# Shaping a minibinder against a RAMA domain-containing protein

The surface covered by the binder was a largely hydrophobic stretch of β-strands, rich in valine and isoleucine, on a RAMA domain-containing protein from Streptomycetaceae. The 65-residue minibinder packed against these strands and paired its fourth strand with the target's first.

Target sequence: MTVVIRVSLPNATVETKTVGDDIHIDIRVAEDGSDSATSTTPGGLAPMLERGDLVAGEELYWSRPRLGVKHLATVLPNGWLQFDGKAYRTPSGAAVAAAHTAADGWTAWRRSRDGVIIGSLRNQD

Starting binder: SRPYAMARREKDGTLRFRIFLPDGRVYDFSIRLDPKRSLAAQGAEKQRELQAKYGPEITIEIREV

Here is the predicted structure of the unmutated complex.
């Protein structure tokens, strides 16, 4: 019996194939379309992830009630922020993508579980 | 550094995965497949477990070829 196990992460896919007792591993690095050309650059949220102030997979939101919209984004393990299927190295990059104009993501995005502005987590030293 | 992954078959038939991301994150988990159960059901169960531990962005698919 040959079994394929595919593990997908935001910027990498690990596929293993079991053939009898042998294991074949294929690693593919996927870079999402963003304003960064390098997938190895730690994201702006990485220090908060290291301290435990944010958790990988956690939802952030930006409510814009004057426009009647609420944007949703996901914190990625490498400190990037995923918005609308694309990864952005910084919260401001995601905010600019959401607003289609200049925006400060550190004041825009809030942690969904308690409403804390993510910029307040940045100043932990 | 580049992403790096290892998979090993342990003595009891369990597959251990270790995935190292450039930002220092490590995903370390094991999968023991039960041939009497649907691979899709086992994949869905393992995915829920991994997402509880590591967040919703990790997904897993298990299929027979």
């Amino acid at each position: 019996m040959t079994v394929v196990i595919r593990v997908s992460l935001p910027n990498a896919t690990v596929e293993t194939k079991t053939v009898g007792d042998d294991i074949h591993i294929d690693i593919r690095v996927a870079e999402d379309g963003s304003d960064s050309a390098t997938s190895t650059t730690p994201g702006g949220l990485a220090p908060m992830l290291e301290r435990g102030d944010l958790v990988a997979g956690e939802e952030l939101y930006w409510s814009r009630p004057r426009l009647g919209v609420k944007h949703l984004a996901t914190v990625l393990p490498n400190g990037w922020l995923q918005f609308d299927g694309k990864a952005y190295r910084t919260p401001s990059g995601a905010a600019v993508a959401a607003a289609h104009t200049a925006a400060d993501g550190w004041t825009a995005w809030r942690r969904s579980r308690d409403g804390v502005i993510i910029g307040s987590l940045r100043n932990q030293d | 550094s580049r992403p790096y992954a290892m998979a090993r078959r342990e003595k009891d038939g369990t597959l251990r995965f270790r995935i190292f991301l450039p930002d220092g994150r490590v995903y370390d988990f094991s999968i023991r497949l039960d041939p009497k159960r649907s691979l899709a059901a086992q994949g869905a169960e393992k995915q829920r477990e991994l997402q509880a531990k590591y967040g919703p962005e990790i997904t897993i698919e298990i299929r027979e070829v």

All structures, and all judgments of whether binding rose, fell or held, came from computation rather than experiment. Each mutant was made from, and compared with, the working design, the best up to that point. Mutations are always in the binder, and three-letter names denote target residues unless marked otherwise.

## 1. Positions 5, 9 and 61

The first mutant changed alanine 5 to leucine, arginine 9 to histidine and glutamate 61 to lysine. The alanine had touched Val14 and Ile27, the arginine had hydrogen-bonded to the Gly20 backbone, and the glutamate had formed a salt bridge with Arg6. The mutant ranked worse, with no reliable binding pose. Crowding at position 5 or repulsion from Arg6 may have contributed.

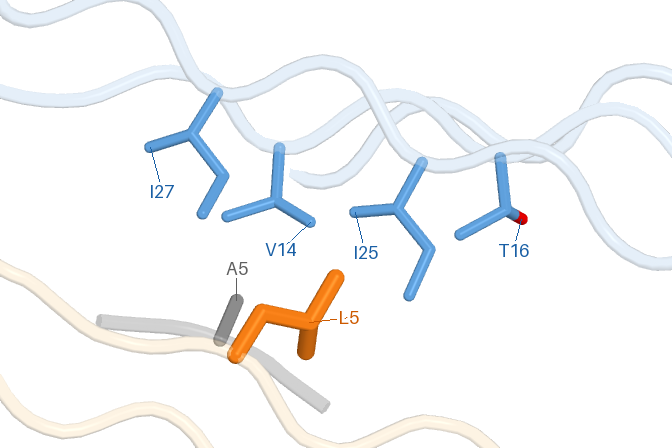
Alanine 5 to leucine near Val14 and Ile27, with the old side chain gray, the new one orange and target residues blue. Each close-up shows one of several predicted models, with close polar atoms joined by dashes; the text counts only contacts that most of the models share.

## 2. Positions 31, 39 and 61

Isoleucine 31 to glutamate and leucine 39 to methionine, replacing contacts with Ile5 and Val3 respectively, accompanied glutamate 61 to lysine. Predicted affinity was lower, and the pose was uncertain. Besides reversing the charge beside Arg6, this mutant brought an acid to a hydrophobic contact, a plausible cost.

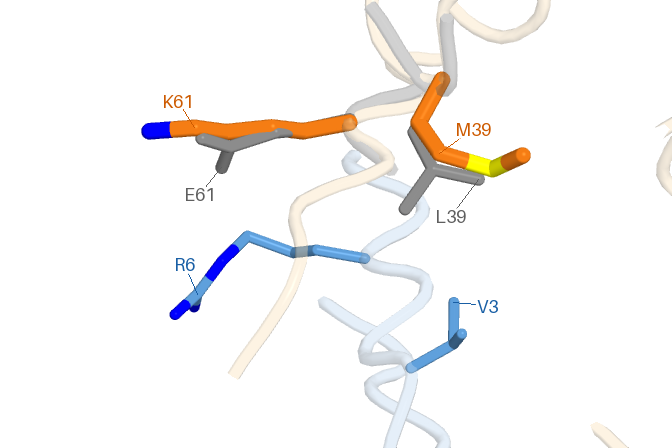
Glutamate 61 to lysine and leucine 39 to methionine, with Arg6 and Val3.

## 3. Position 17

Phenylalanine 17 to histidine altered a second-strand residue lying against Ile5 and Thr16. This ranked better and became the working design. The binder shifted, and the histidine hydrogen-bonded to Thr16, suggesting that a polar ring suited the threonine's hydroxyl.

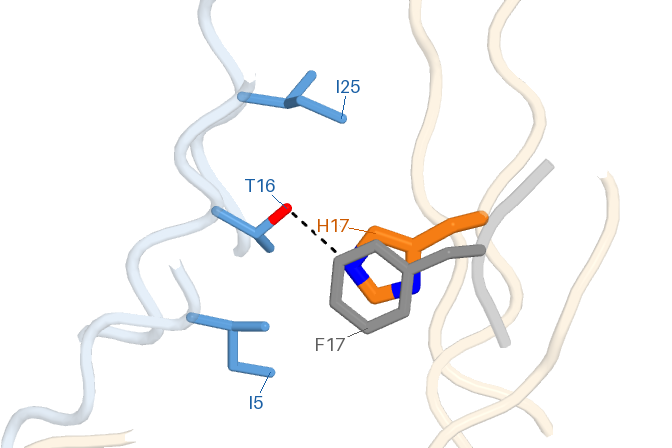
Phenylalanine 17 to histidine, with Ile5, Thr16 and Ile25.

## 4. Positions 7, 60 and 64

The mutations were alanine 7 to serine, isoleucine 60 to glutamine and glutamate 64 to isoleucine. The originals had touched Ile25, the Ile5/Val7 pair and Met1, respectively. Predicted affinity was far lower, and no dependable pose emerged. Two polar groups now faced hydrocarbon, probably without hydrogen-bond partners.

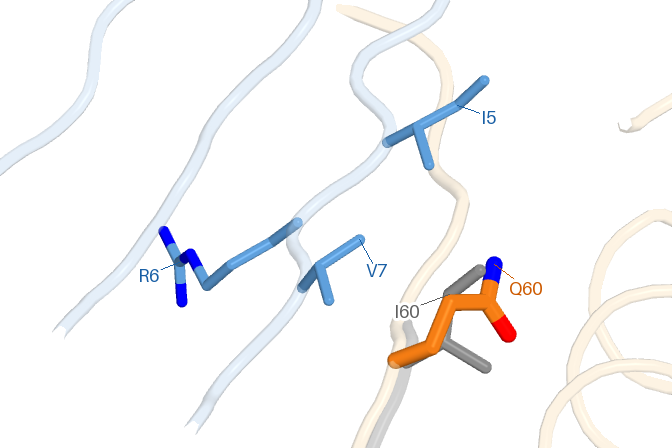
Isoleucine 60 to glutamine, with Ile5, Arg6 and Val7.

## 5. Positions 15, 29 and 58

Leucine 15 to alanine, phenylalanine 29 to asparagine and isoleucine 58 to threonine replaced side chains covering Ile23, Val7 and Leu9. The result was a much poorer predicted binder that could not be placed reliably. All three mutations removed nonpolar surface, the likely cause.

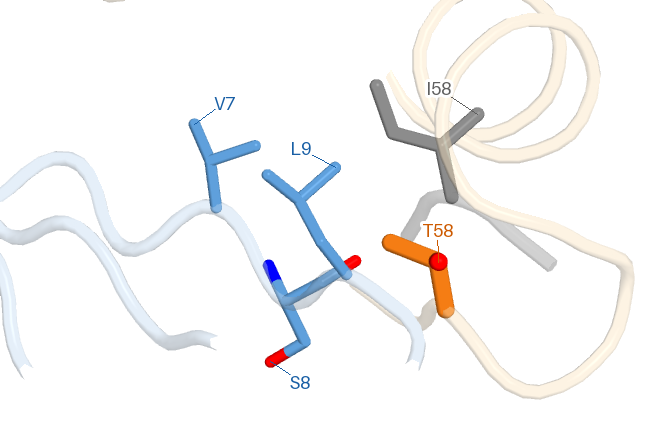
Isoleucine 58 to threonine, with Val7, Ser8 and Leu9.

## 6. Positions 9, 29 and 61

Arginine 9 to glutamine, phenylalanine 29 to serine and glutamate 61 to tyrosine affected contacts with Gly20 and Ile23, with Val7, and with Arg6, respectively. The mutant ranked far worse, its pose unresolved. Uncovering Val7 and losing the salt bridge could both have mattered.

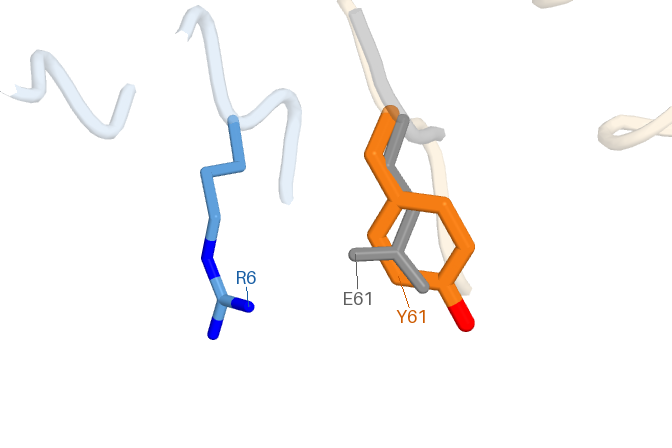
Glutamate 61 to tyrosine, beside Arg6.

## 7. Position 57

Glutamate 57 to threonine changed a loop residue resting on Pro10. The mutation was predicted to be tolerated, without benefit, and was not kept. Threonine still touched Pro10 in a shifted pose, so the charge appeared dispensable.

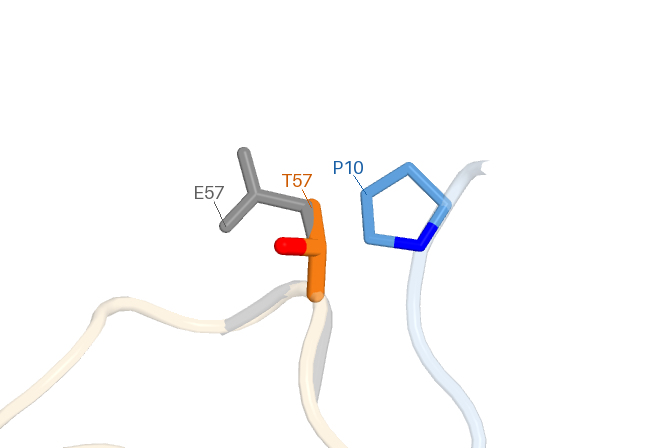
Glutamate 57 to threonine, beside Pro10.

## 8. Positions 18, 57 and 65

Glutamate 57 to threonine returned with arginine 18 to leucine and valine 65 to alanine. The arginine had no stable target contact, while the valine touched Thr2 and Val4. Predicted affinity was higher, and all three were carried forward.

Alanine lost Val4 but kept the backbone hydrogen bond to Thr2, and leucine grazed Gly57, Thr74 and Leu76. As the pose moved, the binder's Tyr4, Arg16 and Phe20 reached the target's Ala56, Thr74 and Asn78. This second patch may explain the gain, though no single mutation could be credited.

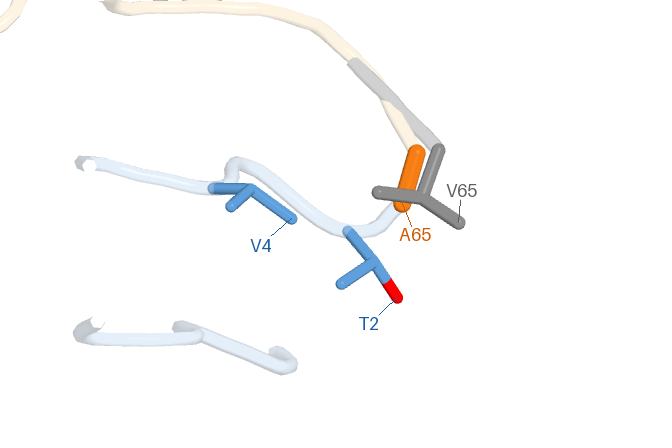
Valine 65 to alanine, with Thr2 and Val4.

## 9. Positions 16, 47 and 60

Next came arginine 16 to tyrosine, glutamine 47 to arginine and isoleucine 60 to leucine. The arginine had hydrogen-bonded to Thr74, the helical glutamine had no persistent partner, and the isoleucine covered Ile5 and Val7. The mutant ranked about the same and was set aside. Tyrosine and leucine preserved the old contacts, which probably explains the small effect.

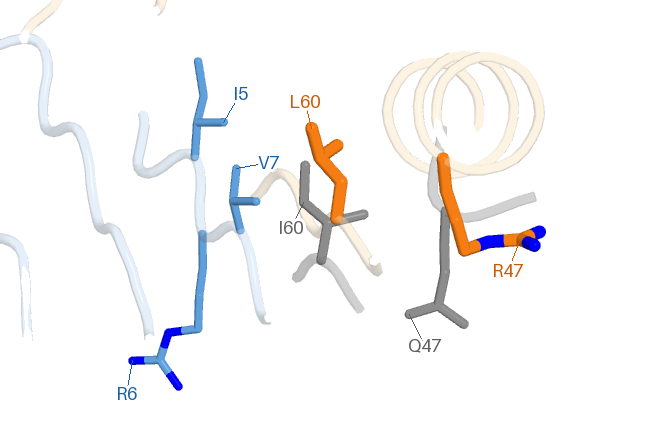
Isoleucine 60 to leucine and glutamine 47 to arginine, with Ile5, Arg6 and Val7.

## 10. Positions 3, 5 and 28

Proline 3 to methionine, alanine 5 to tyrosine and aspartate 28 to serine altered packing on Val29, packing on Ile25 and Ile27, and a hydrogen bond to Gln82, respectively. Together they were predicted to be severely damaging, leaving no trustworthy pose. Tyrosine may have been too large for the alanine's space.

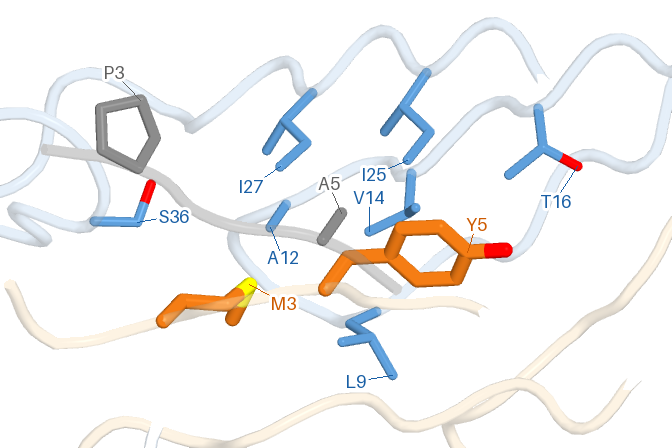
Alanine 5 to tyrosine and proline 3 to methionine, with Val14, Ile25 and Ile27.

## 11. Positions 16, 60 and 61

Arginine 16 to leucine, isoleucine 60 to tryptophan and glutamate 61 to valine replaced the partners of Thr74, Ile5/Val7 and Arg6. Predicted affinity was much lower, and the placement was doubtful. Two polar side-chain interactions were no longer possible, and tryptophan may have crowded the paired strands.

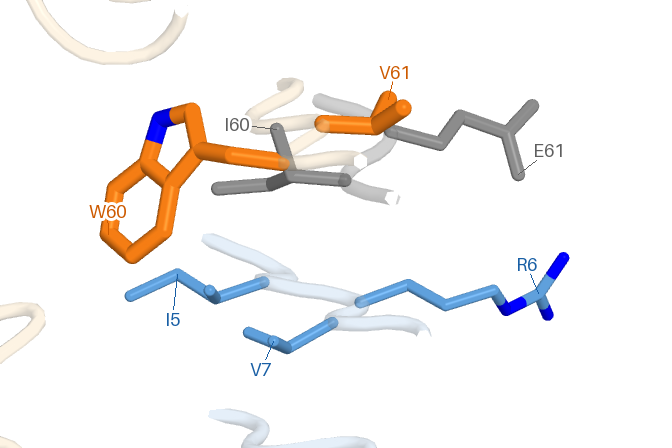
Isoleucine 60 to tryptophan and glutamate 61 to valine, with Ile5, Arg6 and Val7.

## 12. Positions 9, 27 and 58

This mutant combined arginine 9 to alanine, tyrosine 27 to methionine and isoleucine 58 to histidine. The arginine had bonded to Gly20, the other two had touched Leu9, and the isoleucine also reached Val7. It was a poorer predicted binder. The hydrogen bond vanished, methionine only brushed Leu9, and histidine missed Val7, suggesting looser hydrophobic packing.

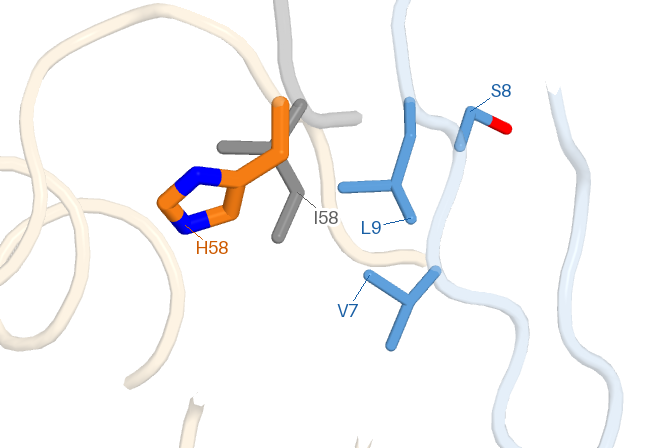
Isoleucine 58 to histidine, with Val7, Ser8 and Leu9.

## 13. Positions 9, 28 and 65

Arginine 9 to phenylalanine, aspartate 28 to asparagine and alanine 65 to valine changed the residues bonded to Gly20, Gln82 and Thr2. Predicted affinity was essentially unchanged, and the working design stayed. Phenylalanine lay against Asp21 and Ile23, asparagine bonded to Thr74, and valine regained Val4, perhaps offsetting the lost hydrogen bonds.

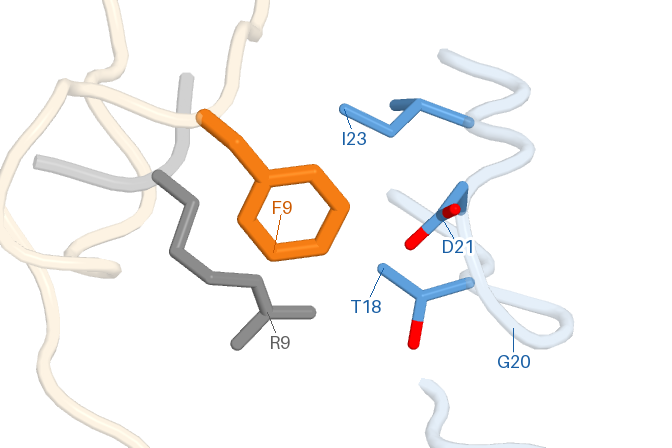
Arginine 9 to phenylalanine, with Gly20, Asp21 and Ile23.

## 14. Positions 3, 27 and 65

Alanine 65 to valine, beside Thr2, was joined by proline 3 to isoleucine and tyrosine 27 to leucine, at the Val29 and Leu9 contacts. The set was predicted to weaken binding. Valine again reached Val4, but isoleucine moved to Ile27 and leucine scarcely met Leu9. As in mutant 12, losing the ring may have left Leu9 poorly covered.

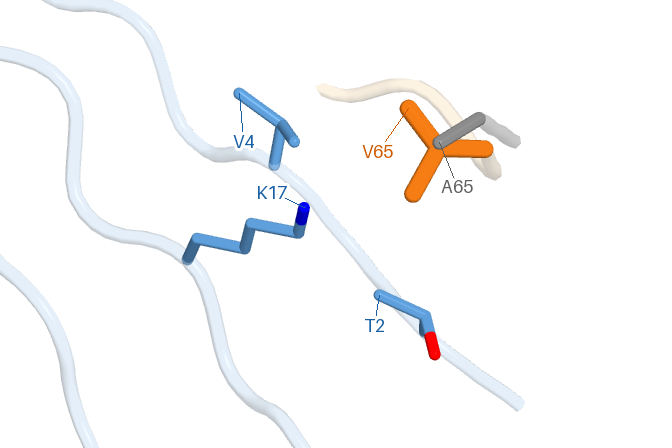
Alanine 65 to valine, with Thr2 and Val4.

## 15. Positions 4, 29 and 60

The mutations were tyrosine 4 to threonine, phenylalanine 29 to leucine and isoleucine 60 to threonine. The tyrosine had bonded to the Ala56 backbone and touched Pro77, while the others shared Val7, the isoleucine also covering Ile5. The mutant ranked worse. Leucine kept Val7, but both threonines made only glancing contacts, probably being too short.

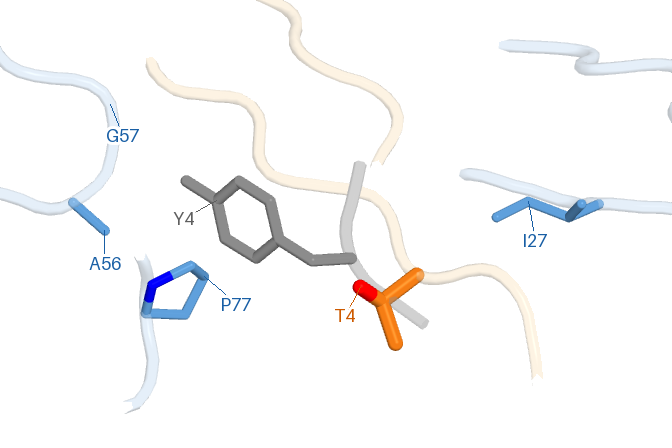
Tyrosine 4 to threonine, with Ile27, Ala56 and Pro77.

## 16. Positions 7, 20 and 25

Alanine 7 to tryptophan, phenylalanine 20 to serine and arginine 25 to phenylalanine affected packing on Ile25, packing on Pro77 and Asn78, and light contact with Pro10 and Asn11, respectively. They were predicted to weaken binding greatly, and no convincing pose remained. Crowding near Ile25 and stripping the second patch were both plausible causes.

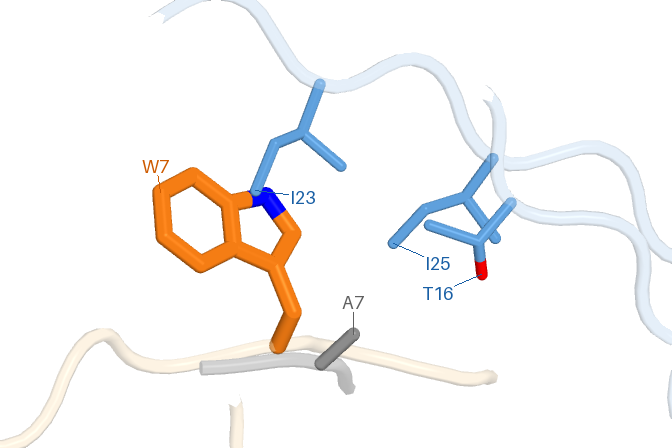
Alanine 7 to tryptophan, with Thr16, Ile23 and Ile25.

## 17. Position 16

Arginine 16 to tyrosine was made alone, at the Thr74 hydrogen bond. It ranked level with the working design and was not retained. Tyrosine also bonded to Thr74, so a positive charge seemed unnecessary.

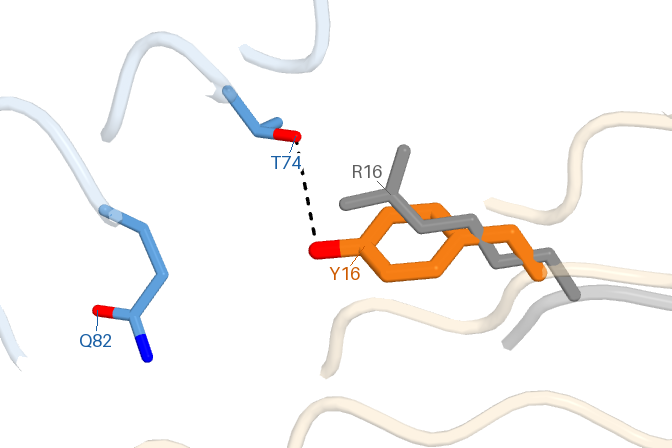
Arginine 16 to tyrosine, with Thr74 and Gln82.

## 18. Positions 14, 16 and 60

Threonine 14 to serine, at a site without lasting target contact, joined arginine 16 to tyrosine and isoleucine 60 to leucine, at the Thr74 and Ile5/Val7 contacts. Predicted affinity was far higher, and all three were kept.

Serine stayed off the target, tyrosine only skimmed Thr74 and Gln82, and leucine retained Ile5 and Val7. The binder's Tyr4 gained a hydrogen bond to the target's Gly57 backbone, but it had also done so in mutant 17. The contacts therefore did not explain the gain, and serine 14 was never tried alone.

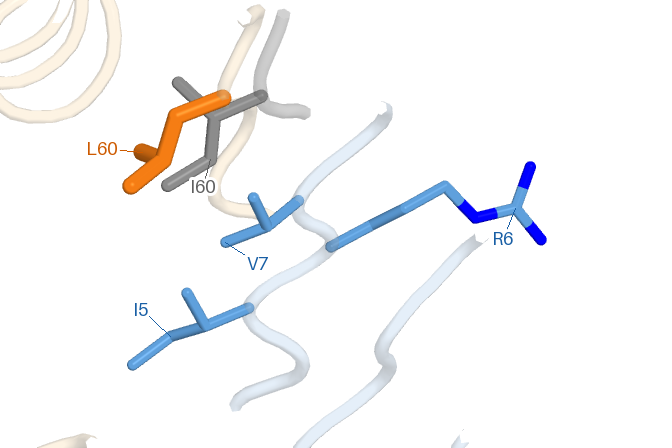
Isoleucine 60 to leucine, with Ile5, Arg6 and Val7.

## What the predictions favored

Mutant 18 was the best overall, ranking far better than the starting binder, with a confidently modelled interface.

Final binder: SRPYAMARREKDGSLYHLIFLPDGRVYDFSIRLDPKRSLAAQGAEKQRELQAKYGPTITLEIREA

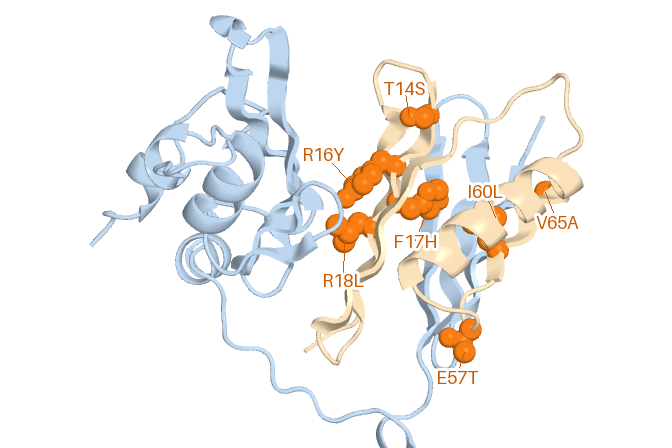
The final complex, with the target pale blue, the binder pale orange and the side chains changed from the start as orange spheres.

The predictions favored backbone pairing of binder positions 59, 61, 63 and 65 with Ser8, Arg6, Val4 and Thr2. Alongside it, Ile5, Val7 and Leu9 were best covered by hydrophobic side chains: rings at 27 and 29, isoleucine at 31 and 58, and leucine or isoleucine at 60. Small alanines suited positions 5 and 7, while histidine 17, facing Thr16, was the only mutation predicted to be advantageous by itself. On the second patch, the final design set tyrosine 4, leucine 18 and phenylalanine 20 against the surface around Ala56, Leu76 and Pro77. Positions 16 and 57 did not need their charges.

The features to avoid were inferred from combined mutants, so each is less certain: bulk at 5 or 7, tryptophan at 60, polar or shortened side chains over the hydrophobic strand, loss of the rings at 4 or 20, and replacement of glutamate 61 beside Arg6.